# Side-chain swaps in a minibinder for exodeoxyribonuclease 7 small subunit

The target is the bacterial exodeoxyribonuclease 7 small subunit.

Target sequence: MENEISYAEAFEELQMIVSDMENGEISIDELSSKVRRASLLIKVCKEKISSTEEDVQQILKELDDKKNIETDY

Starting binder: NPAAGLSPEERREESEKFREIAESAKDEFHELFGFSPAEEAALNAKRDELGEKVENGEMSFADALTSFAARIITTNIRKLKQ

Here is the predicted structure of the unmutated complex.
């Protein structure tokens, strides 16, 4: 639930979970827990990307608004 | 060999159970994160591939579930890189 971990840390853990699954290192008893963990980590990554995208979109909007002002006279 | 001693009927039953669980997991992740039609088609193809392997005794039920879970998660990881 927590956004305390960095994007890089969450992404690294996701890759480790997938590797463990592919290597047969996840028991059937652990599978549900690992899938839930992966779902949380994906959500964390998406939230951090979305926050960055919002910042970039605002910057692009400001630049586009300035461009329109220049062409309007 | 984890599949040693399973009858053709037992493998068929495991394959059916696998497909049900895989479909449910795919639908849950689709609801949470969304899949494009292309991603959905690829996941359906993978589910069918793994189900056949379970039915033919080429892969255990547990390995098939784990492999499909890995594919769902990898699909979402690729979207994060974009």
């Amino acid at each position: 639930m927590e956004n305390e971990i960095s994007y890089a840390e969450a992404f690294e853990e996701l890759q480790m979970i997938v590797s463990d699954m592919e290597n047969g290192e996840i028991s059937i008893d652990e599978l549900s827990s690992k899938v839930r963990r992966a779902s949380l980590l994906i959500k964390v990554c998406k939230e951090k990307i979305s926050s960055t995208e919002e910042d970039v979109q605002q910057i692009l909007k400001e630049l586009d608004d300035k461009k329109n002002i220049e062409t309007d006279y | 060999n984890p599949a040693a001693g399973l009858s053709p009927e037992e493998r068929r039953e495991e394959s059916e159970k696998f497909r049900e669980i895989a479909e449910s997991a795919k639908d849950e992740f689709h609801e949470l994160f969304g899949f494009s039609p292309a991603e959905e088609a690829a996941l359906n193809a993978k589910r069918d591939e793994l189900g056949e392997k379970v039915e033919n005794g080429e892969m255990s039920f547990a390995d098939a579930l784990t492999s499909f879970a890995a594919r769902i998660i990898t699909t979402n990881i690729r979207k994060l890189k974009q």

All structures and binding effects described here are computed predictions rather than measurements.

## Trial 1: Ala69Leu/Leu80Ile

With the starting binder as the baseline, is predicted binding tighter, looser or the same after the swaps Ala69Leu/Leu80Ile?

Result: Far looser. In the baseline, binder Ala69 rests against target Met21, and binder Leu80 against target Phe11, Cys45, Lys46 and Ile49. The variant has no reliable placement, perhaps because added bulk at 69 or altered branching at 80 spoils the fit.

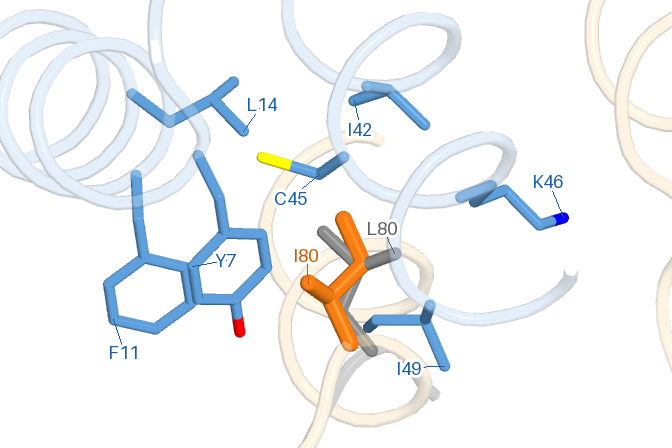
Leu80Ile, with the old side chain gray, the new one orange, and target residues including Phe11, Cys45 and Ile49 blue. In every panel, a dashed line is a polar contact in that particular model; the text goes by what most predictions agree on, which may be fewer bonds.

## Trial 2: Ala70Lys/Ile73Phe

Will Ala70Lys/Ile73Phe let the modelled binder engage the target more strongly?

Result: No, far less strongly. Both original residues touch target Met21, and binder Ile73 also meets target Val18 and Ala38. Larger side chains may crowd this nonpolar patch, though no dependable complex emerges to show it.

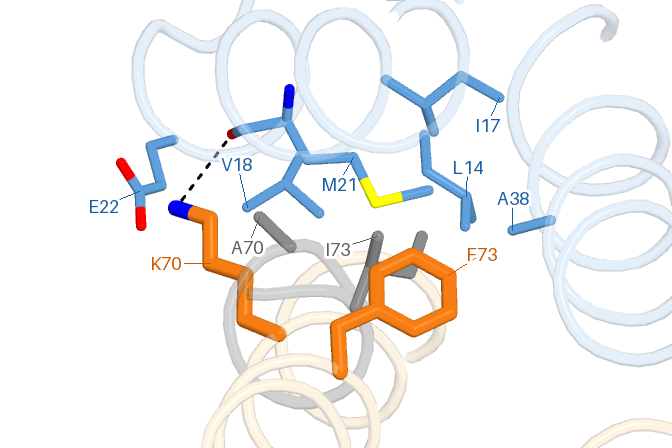
Ala70Lys/Ile73Phe beside target Val18, Met21 and Ala38.

## Trial 3: Phe29Glu/Leu80Phe

Does Phe29Glu/Leu80Phe help or hurt predicted binding?

Result: It hurts badly. Binder Phe29 normally covers target Val35 and Ser39, and the variant cannot be placed with confidence. A charge beside valine could be costly, as could a rigid ring at 80.

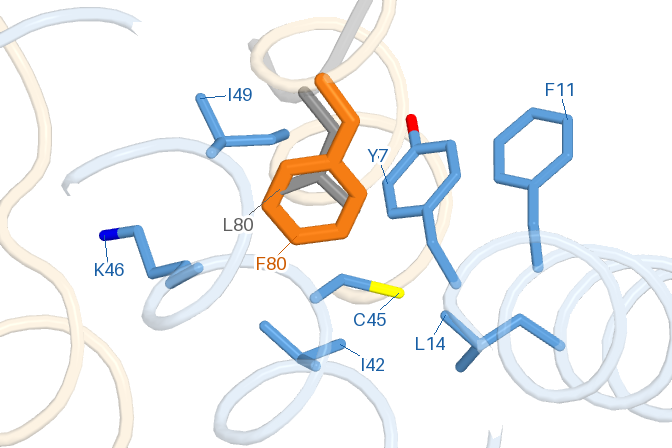
Leu80Phe among target Phe11, Cys45, Lys46 and Ile49.

## Trial 4: Ala62Tyr/Ile77Leu

Would Ala62Tyr/Ile77Leu be a gain or a loss for computed binding?

Result: A large loss. Binder Ala62 sits against target Ile28, and binder Ile77 against target Phe11 and Leu14. The new arrangement is uncertain; tyrosine's size or leucine's different shape might be responsible.

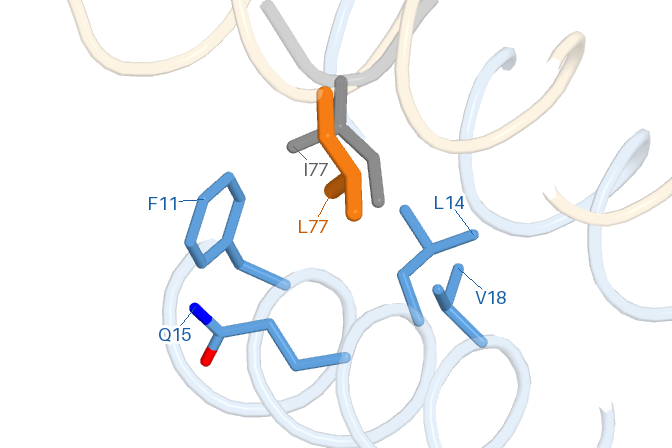
Ile77Leu near target Phe11 and Leu14.

## Trial 5: Phe33Gln/Ile73Gly

What is the verdict on Phe33Gln/Ile73Gly: tighter, looser or unchanged predicted binding?

Result: Looser. Binder Phe33 spans target Ser39, Ile42, Lys43 and Lys46, whereas glutamine keeps only Ile42 and Lys46. Glycine at 73 merely grazes target Val18. Lost nonpolar packing probably outweighs the new contacts made by binder Phe29 and Leu32.

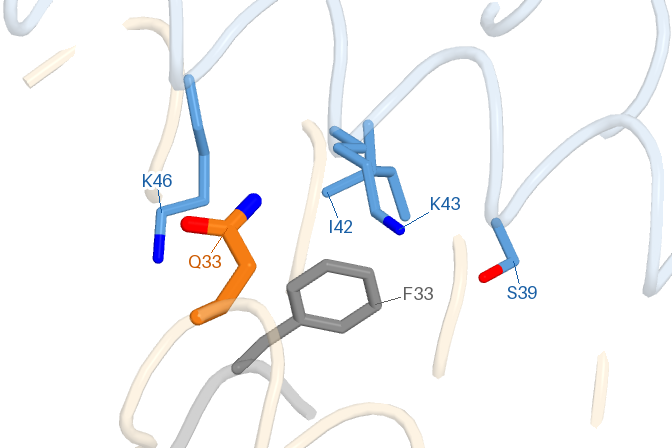
Phe33Gln beside target Ser39, Ile42, Lys43 and Lys46.

## Trial 6: Phe29His/Leu32Glu

Is Phe29His/Leu32Glu expected to make the binder hold the target more strongly?

Result: No, much less strongly. Binder Phe29 lies on target Val35 and Ser39, while binder Leu32 only brushes that serine. Making both polar may weaken a water-shielding edge, but the variant gives no trustworthy structure to inspect.

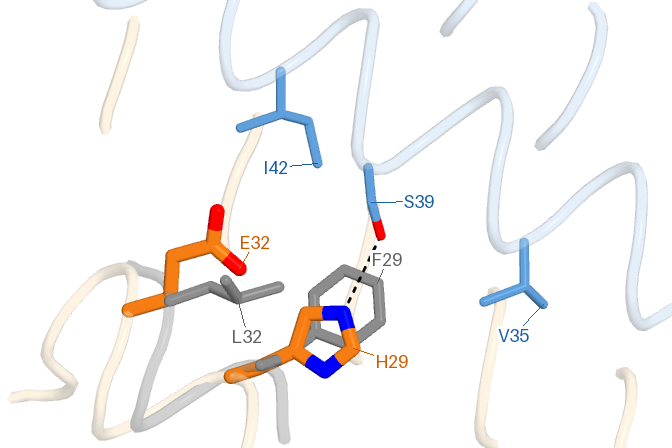
Phe29His/Leu32Glu near target Val35, Ser39 and Ile42.

## Trial 7: Ala62Ser/Thr66Ile

Does Ala62Ser/Thr66Ile help or hurt modelled affinity?

Result: It helps, and this variant becomes the baseline. Binder Ile66 keeps threonine's contact with target Met21 and adds target Leu31, plausibly because an all-hydrocarbon side chain suits these nonpolar neighbours. Binder Ser62 stays on target Ile28, now joined by binder Leu65, although binder Leu80 loses target Ile49. This trial cannot divide the credit between the swaps.

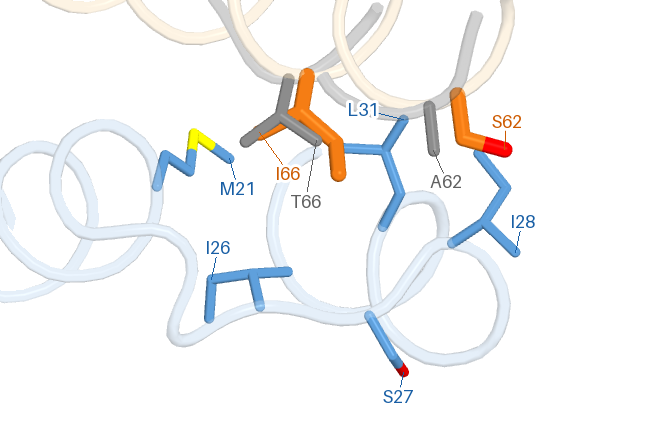
Ala62Ser/Thr66Ile beside target Met21, Ile28 and Leu31.

## Trial 8: Leu32Val/Ile77Val

Is Leu32Val/Ile77Val a predicted gain or loss for binding?

Result: A large loss. Binder Val77 retains target Phe11 and Leu14 but gives up Gln15, which isoleucine reaches in this baseline. Position 32 remains marginal, and some contacts appear elsewhere. These modest changes do not explain so steep a drop.

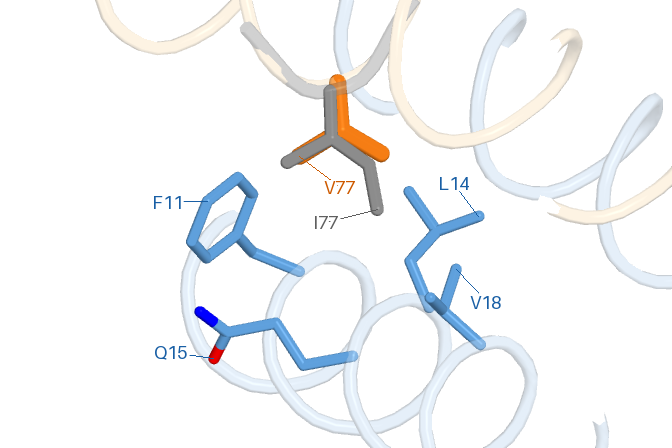
Ile77Val near target Phe11, Leu14 and Gln15.

## Trial 9: Ala69Asn/Thr74Ile

Does Ala69Asn/Thr74Ile leave computed binding tighter, looser or the same?

Result: About the same, so neither swap is kept. Binder position 69 trades target Met21 for Leu31 and Val35, while binder Ile74 firms up a faint contact with target Val18. The cost of putting an amide among nonpolar groups may offset the added packing.

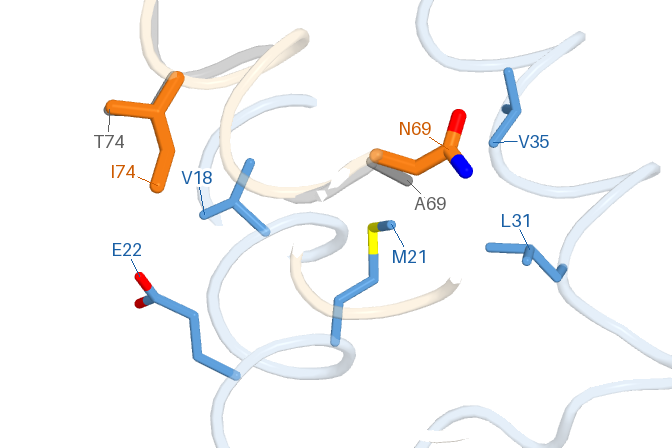
Ala69Asn/Thr74Ile with target Val18, Met21, Leu31 and Val35.

## Trial 10: Leu65Phe/Thr74Ile

Will Leu65Phe/Thr74Ile strengthen the binder's predicted hold?

Result: No, it greatly weakens it. Binder Leu65 leans on target Ile28 in the baseline, and the variant finds no convincing position. Since Thr74Ile is tolerated in trial 9, the bulky ring at 65 is the likelier cause.

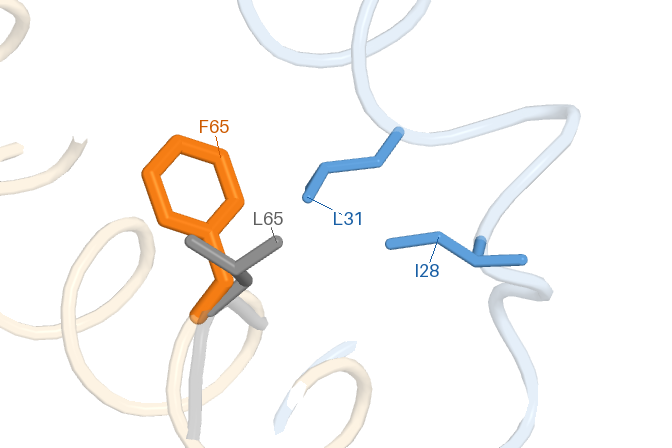
Leu65Phe, overlaid on the earlier design's pose, near target Ile28 and Leu31.

## Trial 11: Ile77Ser/Lys81Trp

Should Ile77Ser/Lys81Trp be expected to help or hurt binding?

Result: It hurts severely. Both original residues contact target Phe11, with binder Ile77 also reaching target Leu14 and Gln15. Serine could leave this patch uncovered and tryptophan might not fit, but the new geometry is unresolved.

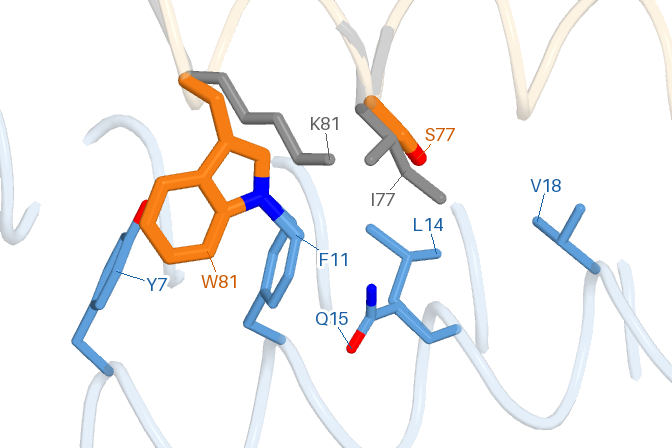
Ile77Ser/Lys81Trp beside target Tyr7, Phe11, Leu14 and Gln15.

## Trial 12: Ala70Trp/Leu80Trp

Would Ala70Trp/Leu80Trp bring a gain or a loss in modelled binding?

Result: A large loss. Binder Ala70 abuts target Met21, and binder Leu80 nestles among target Phe11, Cys45 and Lys46. No reliable complex is predicted. As in trials 2 and 3, enlarging these positions may cause crowding.

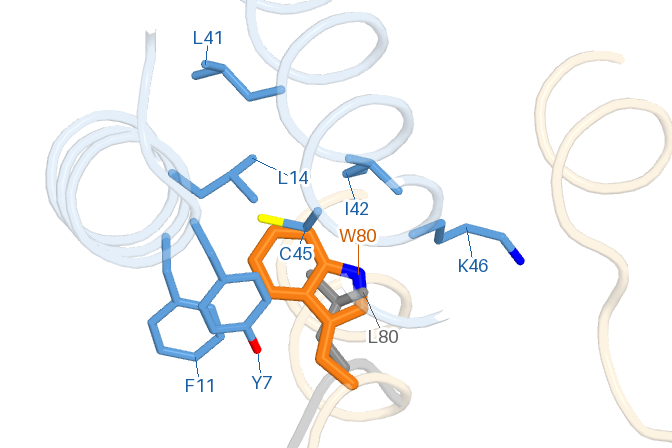
Leu80Trp, overlaid on the earlier design's pose, among target Phe11, Cys45 and Lys46.

## Trial 13: Phe29Trp/Phe33Glu

Tighter, looser or the same: what is the prediction for Phe29Trp/Phe33Glu?

Result: Looser. Binder Glu33 forms a salt bridge with target Lys46 but gives up phenylalanine's broad packing. Binder position 29 shifts from target Val35 to Ser39 and Ile42, and binder Ala69 loses target Met21. The charge pair apparently cannot repay these losses.

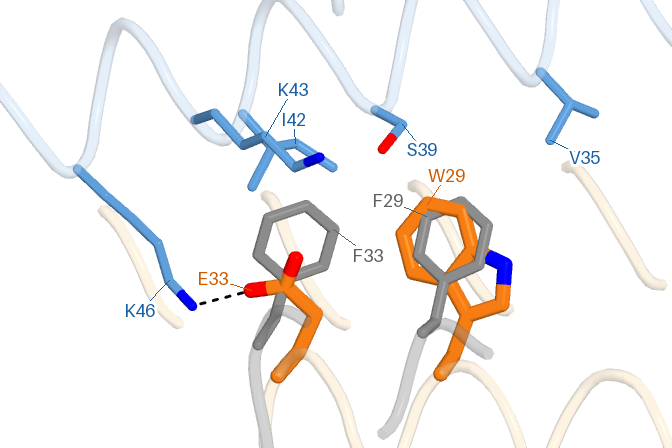
Phe29Trp/Phe33Glu with target Val35, Ser39, Ile42 and Lys46.

## Trial 14: Phe61Tyr/Lys81Pro

Will Phe61Tyr/Lys81Pro let the binder engage more strongly in the prediction?

Result: Yes, more strongly, and both swaps enter the baseline. Binder Lys81 touches target Phe11; proline instead lies against target Tyr7 and Ile49 and makes a backbone hydrogen bond to that tyrosine. Its ring may also steady the binder's terminal loop. Neither residue at 61 makes lasting target contact, so proline is the likelier contributor, though it is not tested alone.

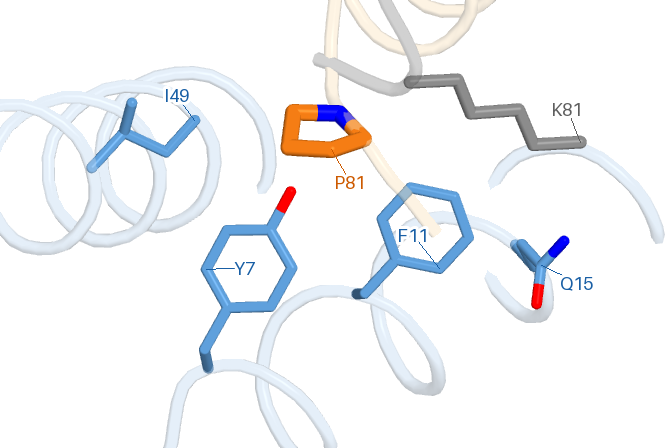
Lys81Pro near target Tyr7, Phe11 and Ile49.

## Trial 15: Glu23Asn/Asn76Ala

Does Glu23Asn/Asn76Ala help or hurt computed affinity?

Result: It hurts. Binder Asn76 rests on target Ile42, which the shorter alanine scarcely reaches, while position 23 has no steady contact either way. A new backbone hydrogen bond between binder Leu32 and target Lys46 seems not to compensate.

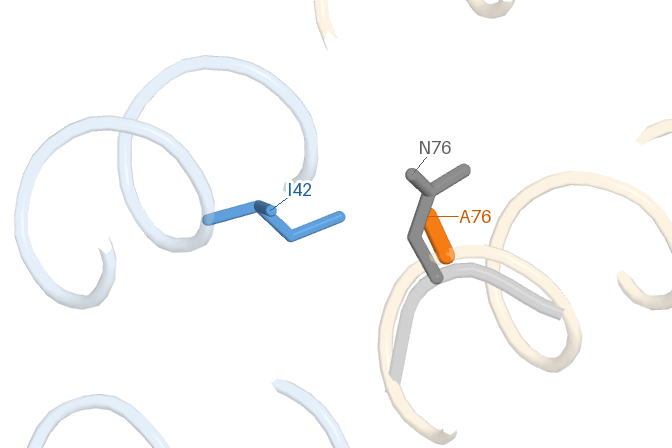
Asn76Ala beside target Ile42.

## Trial 16: Lys17Glu/Asn76Ala

Would Lys17Glu/Asn76Ala be a gain or a loss for predicted binding?

Result: A loss. Binder Ala76 again only skims target Ile42, and binder Phe33 loses target Ser39. Position 17 has no stable target contact, so suspicion falls on the repeated swap, Asn76Ala.

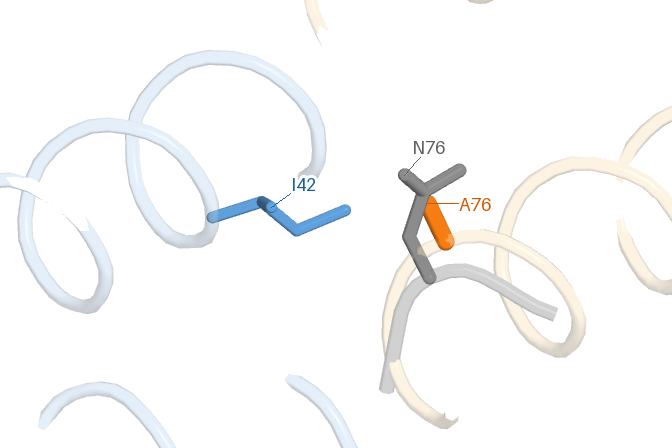
Asn76Ala with target Ile42.

## Trial 17: Lys17Glu/Lys79Ser

Is modelled binding tighter, looser or the same with Lys17Glu/Lys79Ser?

Result: About the same, and the baseline stands. Neither binder lysine holds the target steadily, and the new serine only brushes target Lys46. Tolerance of Lys17Glu here further implicates Asn76Ala in trial 16.

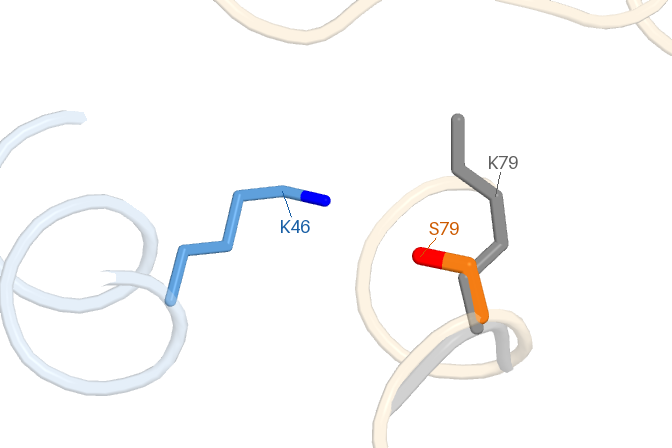
Lys79Ser near target Lys46.

## Trial 18: Pro2Ala/Ile66Thr

Is the binder predicted to engage more strongly with Pro2Ala/Ile66Thr?

Result: No, less strongly. Restoring threonine at binder position 66 keeps target Met21 but loses Leu31. Position 2 makes no lasting contact, which supports the inference that isoleucine drives the gain in trial 7.

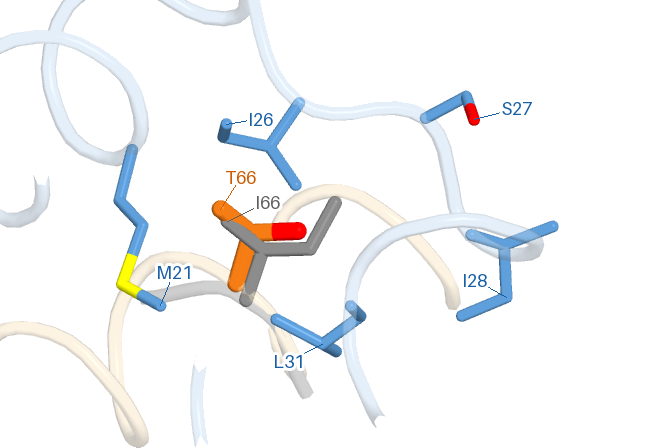
Ile66Thr beside target Met21 and Leu31.

## Trial 19: Phe29Thr/Phe33Lys

Does Phe29Thr/Phe33Lys help or hurt expected binding?

Result: It hurts. The binder's phenylalanines cover the target helix from Val35 to Lys46, and neither replacement keeps a steady contact. Binder Leu65 and Ala69 also lose target Ile28 and Met21, respectively. Besides the lost aromatic surface, target Lys43 and Lys46 may repel the new lysine.

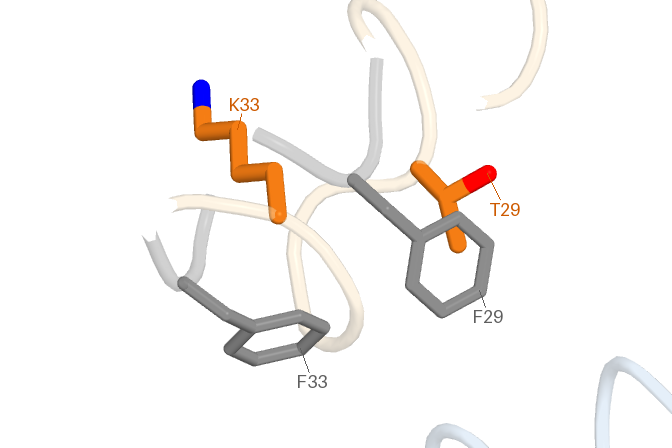
Phe29Thr/Phe33Lys, with the old binder overlaid on the new pose and no target residue close enough to draw.

## The final design: Phe61Tyr/Ala62Ser/Thr66Ile/Lys81Pro

The best design carries the swaps from trials 7 and 14 and is predicted to bind far better than the start, with a confidently modelled interface.

Final sequence: NPAAGLSPEERREESEKFREIAESAKDEFHELFGFSPAEEAALNAKRDELGEKVENGEMSYSDALISFAARIITTNIRKLPQ

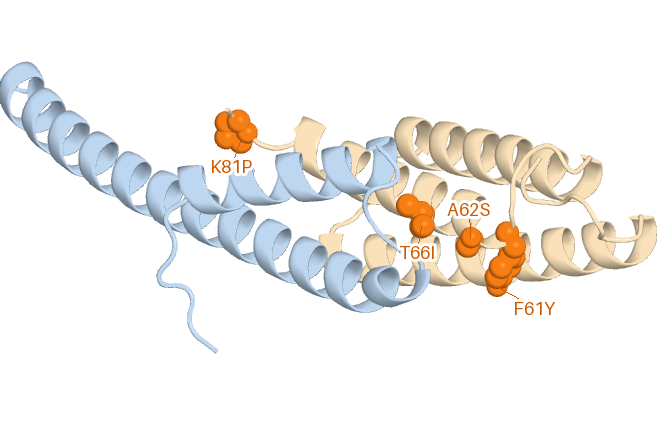
The whole final complex, with the target pale blue, the binder pale orange and side chains that differ from the start as orange spheres.

## What this target wants

The predictions favor a largely nonpolar, closely fitted surface. On the binder's first helix, they favor phenylalanines at 29 and 33, covering target Val35, Ser39, Ile42 and the neighbouring lysines.

On the third helix, they favor isoleucine at 66 for target Met21 and Leu31, at 73 for target Val18, Met21 and Ala38, and at 77 for target Phe11 and Leu14. Around these, a small residue at 62 and leucine at 65 meet target Ile28, alanines at 69 and 70 meet target Met21, and asparagine at 76 reaches target Ile42. In the terminal loop, leucine at 80 suits target Phe11 and Cys45, and proline at 81 suits target Tyr7 and Ile49.

Because the swaps come in pairs, individual blame remains an inference. Still, the predictions disfavor polar or charged replacements for Phe29 and Phe33, much bulkier residues at 62, 65, 70, 73 or 80, and shorter ones at 73, 76 or 77. Even exchanges between leucine and isoleucine at 77 or 80 accompany large predicted losses, suggesting that shape matters here as well as hydrophobicity.